The surface that the binder covered, on a DUF86 domain-containing protein, was a patch of helices and loops bearing charged, polar and greasy side chains. The binder was a 91-residue minibinder. All structures and binding effects described here came from computation, and none was measured experimentally.

Target sequence: MTDEPFPTESLERILTAVETIEASIGTLARKQSVDLETYYADTDTQDIVERRFVKMTEAAIDIGEVLVKHERGAPPASNPKSMRALEQLGVLSGPTAEEMAQAARFRNVLAHTYGDIIDHDMVYDALQDLERYRRFILEVRDYLESIGALKEHGNDR

Starting binder sequence: SSFKEALRELRELFRGAKENPDDKEFLKKQVSKIIQLLFKIDQNFDKKELKLFDKKIKDDREWLMKFLGDNDDDDGEMKDVLDDLFDEFER

Structure prediction before any mutation:
Amino acid sequence: MTDEPFPTESLERILTAVETIEASIGTLARKQSVDLETYYADTDTQDIVERRFVKMTEAAIDIGEVLVKHERGAPPASNPKSMRALEQLGVLSGPTAEEMAQAARFRNVLAHTYGDIIDHDMVYDALQDLERYRRFILEVRDYLESIGALKEHGNDR
Amino acid sequence: SSFKEALRELRELFRGAKENPDDKEFLKKQVSKIIQLLFKIDQNFDKKELKLFDKKIKDDREWLMKFLGDNDDDDGEMKDVLDDLFDEFER
Repeated sequence: MTDEPFPTESLERILTAVETIEASIGTLARKQSVDLETYYADTDTQDIVERRFVKMTEAAIDIGEVLVKHERGAPPASNPKSMRALEQLGVLSGPTAEEMAQAARFRNVLAHTYGDIIDHDMVYDALQDLERYRRFILEVRDYLESIGALKEHGNDR
Repeated sequence: SSFKEALRELRELFRGAKENPDDKEFLKKQVSKIIQLLFKIDQNFDKKELKLFDKKIKDDREWLMKFLGDNDDDDGEMKDVLDDLFDEFER
């Protein structure tokens, strides 16, 4: 833990990333009602869902990079390891850190899989449970409040 | 069992990659399939089972990581993705 105040630029990056995650949850939640058979036939929905998972998870990783760099003076070794580092720093609970490390691995799978061989069952299953991202946001906000970052910069929830 | 089935599928993907070392596009698809299957195995099996998978595919894993290291000018990201997935099997 450092003695220095939390930088305004870092806080703004985190809050912007939180907004991205919230918007992406909204978009994805609207797609949860599509049944599996329709999902298989609907390449536009597949593209939206895949892109939003990548975007949302990259925003979560960006938060991890900002916080790890602030606390340790260096970026994390990898994206999944950034989520586990947040547990070690007291930002995330163990269960949330594990779920978010899995989310970072999922993002890596999507980014490195050719579209014609992607496992759509795998993506559809991920679409049905967005609660890890909601918990992530909640725990990040709770952490920022606990270190006084939101009060110092006049920010509110 | 689903463990035996997943192991068989994983070994078939590795065999395909080893047998086609000069076909870059096929190899990229095989590695992509391996990555997806490793992710699904991580989600569907417990820590004891993951350690057993790691043990049974140790030679295949070593071959793949060496192959990507030796032949990869610009795909270091794929090696990193595989490193992170295999680390989960060791934990």

The binder's second helix lay along the target from Gln102 to the loop carrying Tyr114, Ile117 and Asp119. Its third helix faced the target's Pro80, Arg84, Arg105 and His112. Each design was made from, and compared with, the best one so far, called the reference. Mutations always refer to binder residues.

The first design was Asp42Glu, in the second helix, where the aspartate formed a salt bridge with the target's Arg105. Predicted affinity improved over the starting binder, and this became the reference. Glutamate kept the bridge, while the binder's Ser32 and Ile35 gained contacts around the target's His112, Thr113 and Ile117. The extra methylene may have let the charges pair while the helix settled closer.

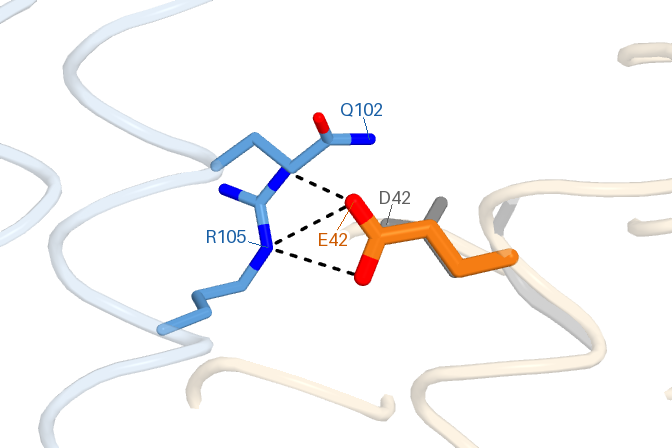
Asp42Glu beside the target's Gln102 and Arg105, with the old side chain gray, the new one orange and target residues blue. Here and below, any dashes link polar atoms that lie close in one sampled model; the discussion ignores those that don't recur across predictions.

Gln43Met and Asn44Lys came next. Gln43 rested against the target's Gln102, and Asn44 had no lasting partner. Against the reference, the pair was predicted to bind more strongly, and both were carried forward. Met43 still lay against Gln102, Lys44 stayed clear of the target, and a few contacts elsewhere were lost. Methionine might cover Gln102 at less cost in shed water, but neither mutation was tested alone.

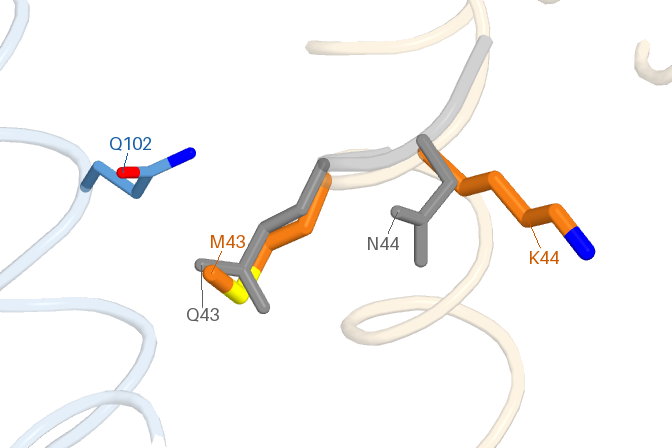
Gln43Met and Asn44Lys, with the target's Gln102.

Glu62Asp and Phe67Trp changed two third-helix residues that did not engage the target. I'd call the pair neutral for predicted binding, and the reference stood. The replacements did not reach the target either, which probably explained the tolerance.

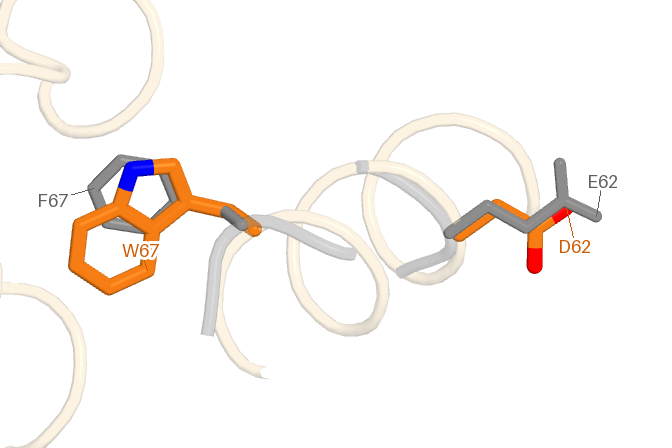
Glu62Asp and Phe67Trp, with no target residue near enough to draw.

Consider Glu77Tyr, in the third helix, where glutamate leaned on the target's His112 and hydrogen-bonded to it. This worsened predicted binding and was dropped. Tyrosine still touched His112 but made its hydrogen bond to the target's Arg107. Farther off, the binder's Glu42 traded close contact with Arg105 for a hydrogen bond to Gln102, and its Arg91 lost a salt bridge to Glu98. The bulky ring may have nudged the helices out of position.

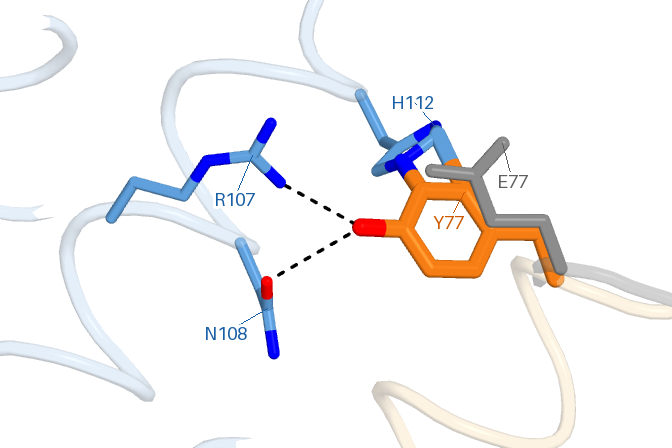
Glu77Tyr, with the target's Arg107, Asn108 and His112.

Another design combined Lys33Leu with Met78Gln. Lys33, in the second helix, lay against the target's Ile117, while Met78, in the third, only grazed His112. Following these mutations, the binder was predicted to bind far more weakly, and neither was kept. Leu33 scarcely reached Ile117, Gln78 had no steady partner, and the binder shifted on the target, losing hydrogen bonds to the His112 backbone and Ser78. This design alone could not assign the blame.

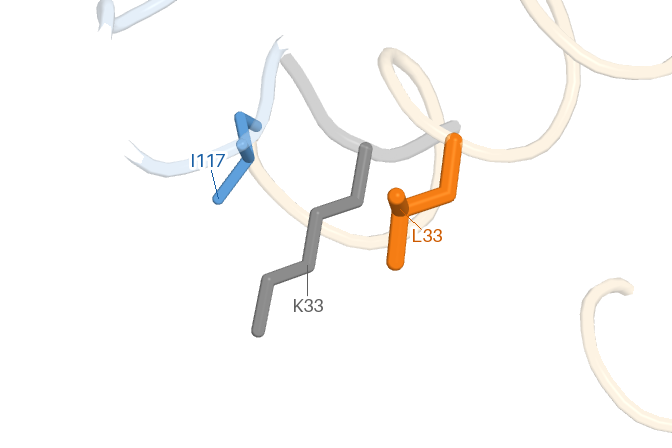
Lys33Leu, with the target's Ile117.

Glu42Met, Glu77Pro and Asp84Ser replaced three acidic residues. Glu42 had paired with the target's Arg105 and Glu77 with His112, while Asp84 touched Pro80, hydrogen-bonded to Ser78 and formed a salt bridge with Lys81. Frankly, this mutant looked like a large step backward in predicted binding, and it was discarded. Met42 and Pro77 still touched their partners and Ser84 brushed Pro80 and Arg105, but the salt bridges and hydrogen bonds of all three positions were gone. Lost charge pairing and a proline within a helix were both plausible causes.

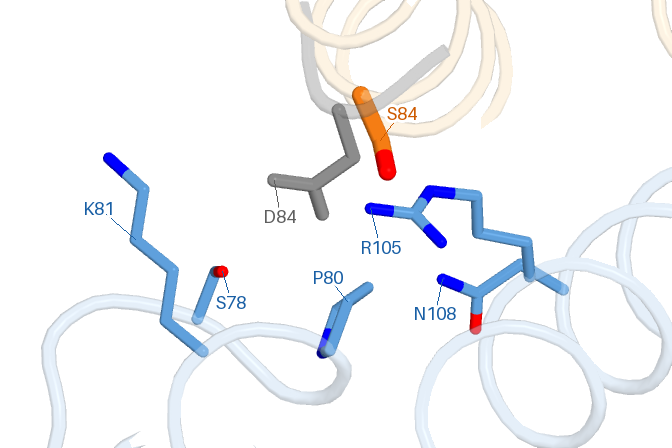
Asp84Ser, with the target's Ser78, Pro80, Lys81, Arg105 and Asn108.

Met78Gln was then tried alone, removing the methionine that skimmed the target's His112. Predicted affinity declined steeply from the reference, which stayed in place. Glutamine made no steady contact, and the binder again moved. This mutation could therefore account for the earlier loss without Lys33Leu. So faint a contact hardly explained the size of the effect; perhaps the nonpolar methionine helped hold the binder's helices in their binding arrangement.

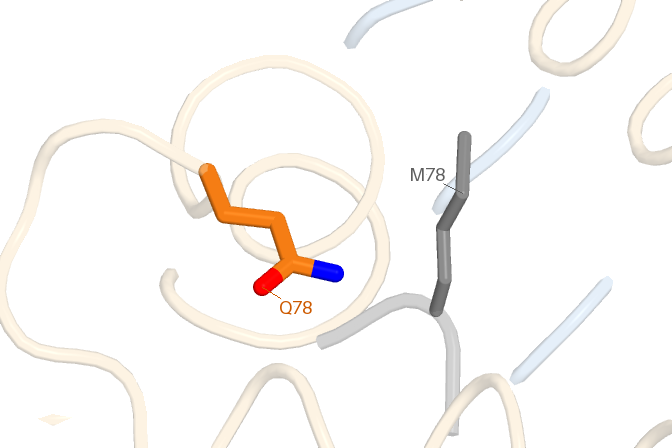
Met78Gln, with the old binder laid onto the new pose and no target residue near enough to draw.

Lys29Glu and Lys33Arg altered two second-helix lysines that both rested on the target's Ile117. Compared with the reference, predicted binding was equivalent, and the lysines stayed. Glu29 only brushed Tyr114 and Ile117, while Arg33 maintained the contact with Ile117. These positions seemed to work through their carbon chains, with charge mattering little at position 29.

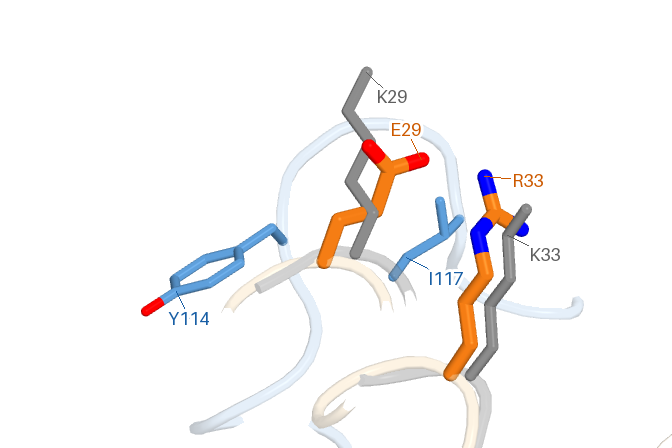
Lys29Glu and Lys33Arg, with the target's Tyr114 and Ile117.

The next design carried Leu27Met, Glu77Lys and Met78Gln. Leu27, in the second helix, had no target partner, Glu77 hydrogen-bonded to the target's His112, and Met78 lightly touched it. I'd call this combination a loser for predicted binding, and it was set aside. Met27 remained out of contact, Lys77 lay against His112 without the hydrogen bond, and Gln78 grazed it. Glutamine at 78 was again the likely culprit, although the loss was smaller than when it came alone, for reasons the contacts did not reveal.

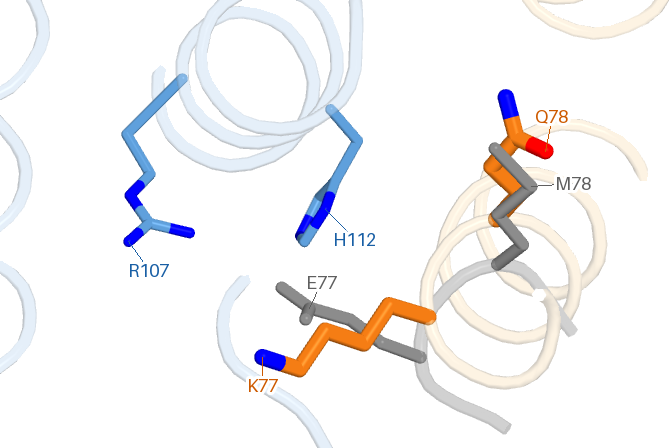
Glu77Lys and Met78Gln, with the target's Arg107 and His112.

Take Glu88Asp, late in the third helix, where glutamate bridged the target's Arg84 and Arg105 while sitting near the like-charged Glu98. It lowered predicted binding and was not kept. Aspartate held on to Arg105 and escaped Glu98, but lost Arg84. The shorter side chain apparently gave up more in reach than it gained by avoiding repulsion.

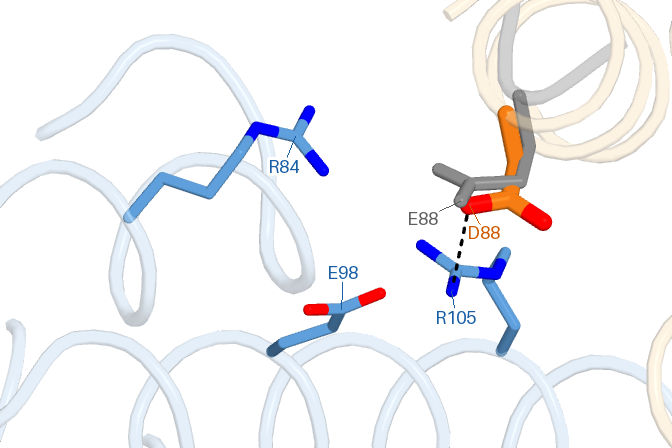
Glu88Asp, with the target's Arg84, Glu98 and Arg105.

Asp22Asn removed a charge from a binder loop that made no lasting target contact. After this mutation, the binder was expected to bind about as strongly as before, so the reference was unchanged. Asparagine also found no partner, and the charge here was presumably too remote to matter.

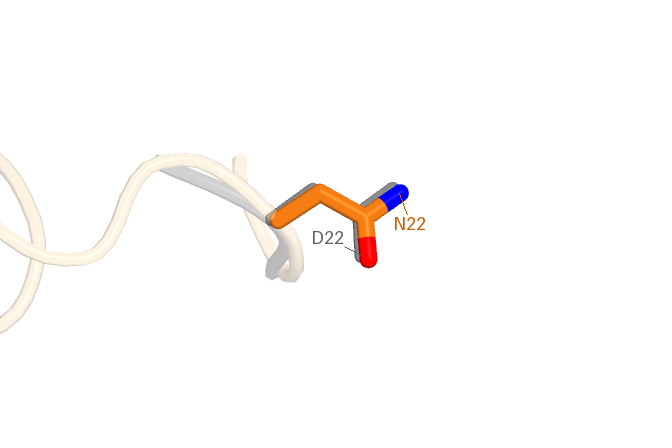
Asp22Asn, with no target residue near enough to draw.

Ile35Ser, Asp46Ser and Asp75Phe came together. Ile35, in the second helix, pressed against the target's Val109, whereas Asp46 in a loop and Asp75 in the third helix had no steady partners. Honestly, this mutant looked like an improvement in predicted binding, and it became the reference. Ser35 hardly touched Val109, and Ser46 and Phe75 made no lasting target contact. Elsewhere, the binder's Glu25 and Met78 gained contact with the target's Tyr114, and Glu42 hydrogen-bonded to Gln102, while some contacts with Arg105, Val109 and His112 lapsed. A small reseating toward Tyr114 may have helped, but no single mutation could be credited.

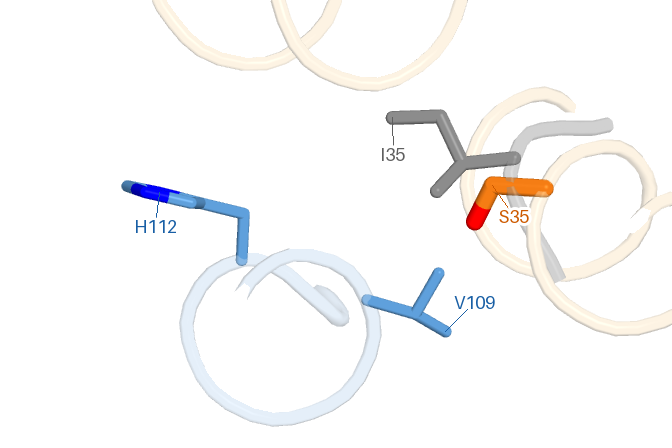
Ile35Ser, with the target's Val109 and His112.

Lys28Met, Glu77Leu and Asp84Glu changed residues that now lay against the target's Tyr114, His112 and Pro80, respectively. Predicted affinity showed no real departure from the reference, and none was adopted. All three contacts survived, and Glu84 added a hydrogen bond to the target's Ser78, while the binder's Glu25 lost one to Tyr114. These effects may have cancelled. Glu77 had already lost its hydrogen bond in this reference, so leucine perhaps had little to replace.

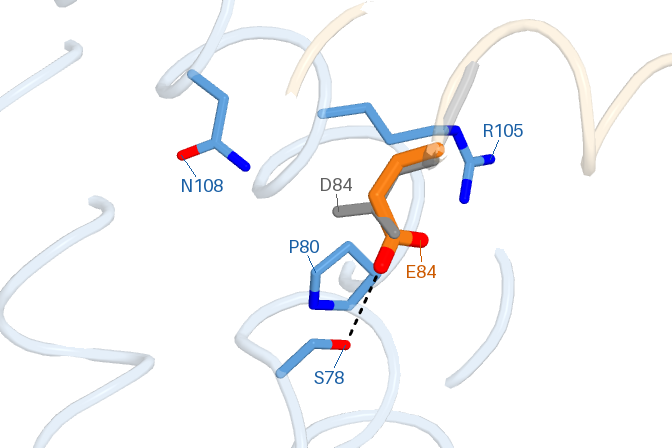
Asp84Glu, with the target's Ser78, Pro80, Arg105 and Asn108.

Leu52Glu and Phe67Tyr involved third-helix residues without target partners. Set against the reference, the pair was equivalent in modelled binding and was left behind. Neither new side chain engaged the target, which probably accounted for the indifference.

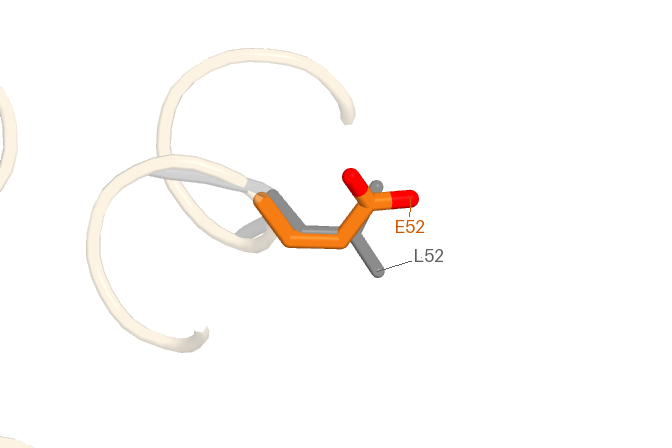
Leu52Glu, with no target residue near enough to draw.

Lys40Gln changed a second-helix lysine that lay against the target's Asp119 and Met122 and formed a salt bridge with Asp119. I'd count it a loss for predicted binding, and lysine was retained. Glutamine still touched Met122 and hydrogen-bonded to Asp119, while several contacts elsewhere rearranged, including the loss of the one between the binder's Met78 and the target's Tyr114. A neutral hydrogen bond was likely a poor substitute for the charge pair.

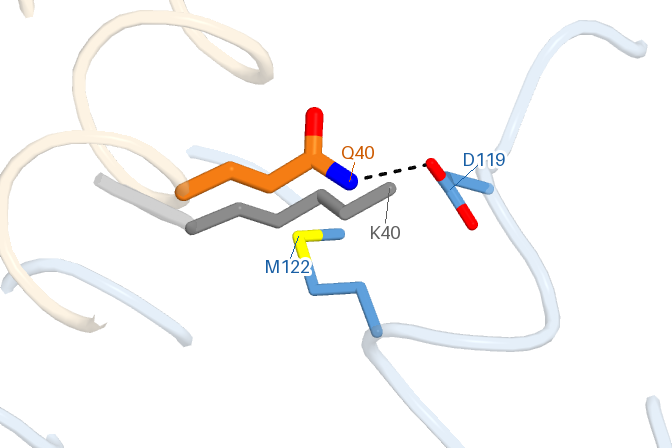
Lys40Gln, with the target's Asp119 and Met122.

The best design overall carried Ile35Ser, Asp42Glu, Gln43Met, Asn44Lys, Asp46Ser and Asp75Phe. It was predicted to bind far better than the starting binder, with a confidently modelled interface.

Final binder sequence: SSFKEALRELRELFRGAKENPDDKEFLKKQVSKISQLLFKIEMKFSKKELKLFDKKIKDDREWLMKFLGDNDDDFGEMKDVLDDLFDEFER

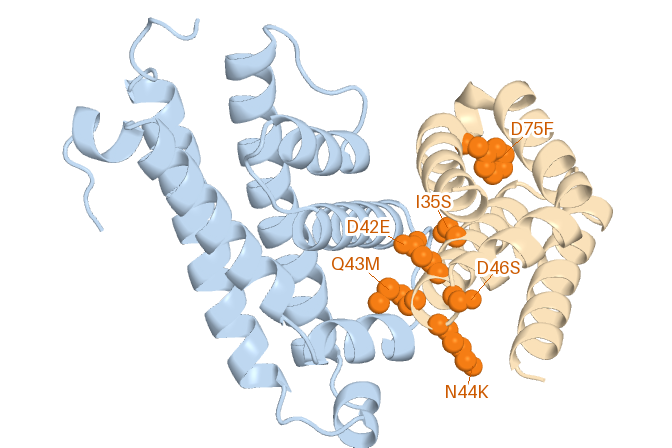
The whole final complex, with the target pale blue, the binder pale orange and side chains that differ from the start as orange spheres.

For this target, the predictions favored long acidic side chains at binder positions 42 and 88, facing the target's Arg105, and a positive lysine at 40, facing Asp119. They also favored methionine at 78, which ended up against the target's Tyr114 along with the binder's Glu25, Lys28 and Lys29. In the middle of the interface, the binder's Gln36 hydrogen-bonded to the target's loop backbone, Phe39 covered Gln102, Phe106 and Met122, and Val81 and Leu85 covered Val109, although none of those four binder residues was varied. Methionine at 43 and serine at 35 were favored only as parts of combinations, while positions 28, 29 and 33 tolerated the other long side chains tried.

The predictions argued against glutamine at 78 or 40, aspartate at 88, tyrosine at 77, and replacing the acids at 42, 77 and 84 together with methionine, proline and serine.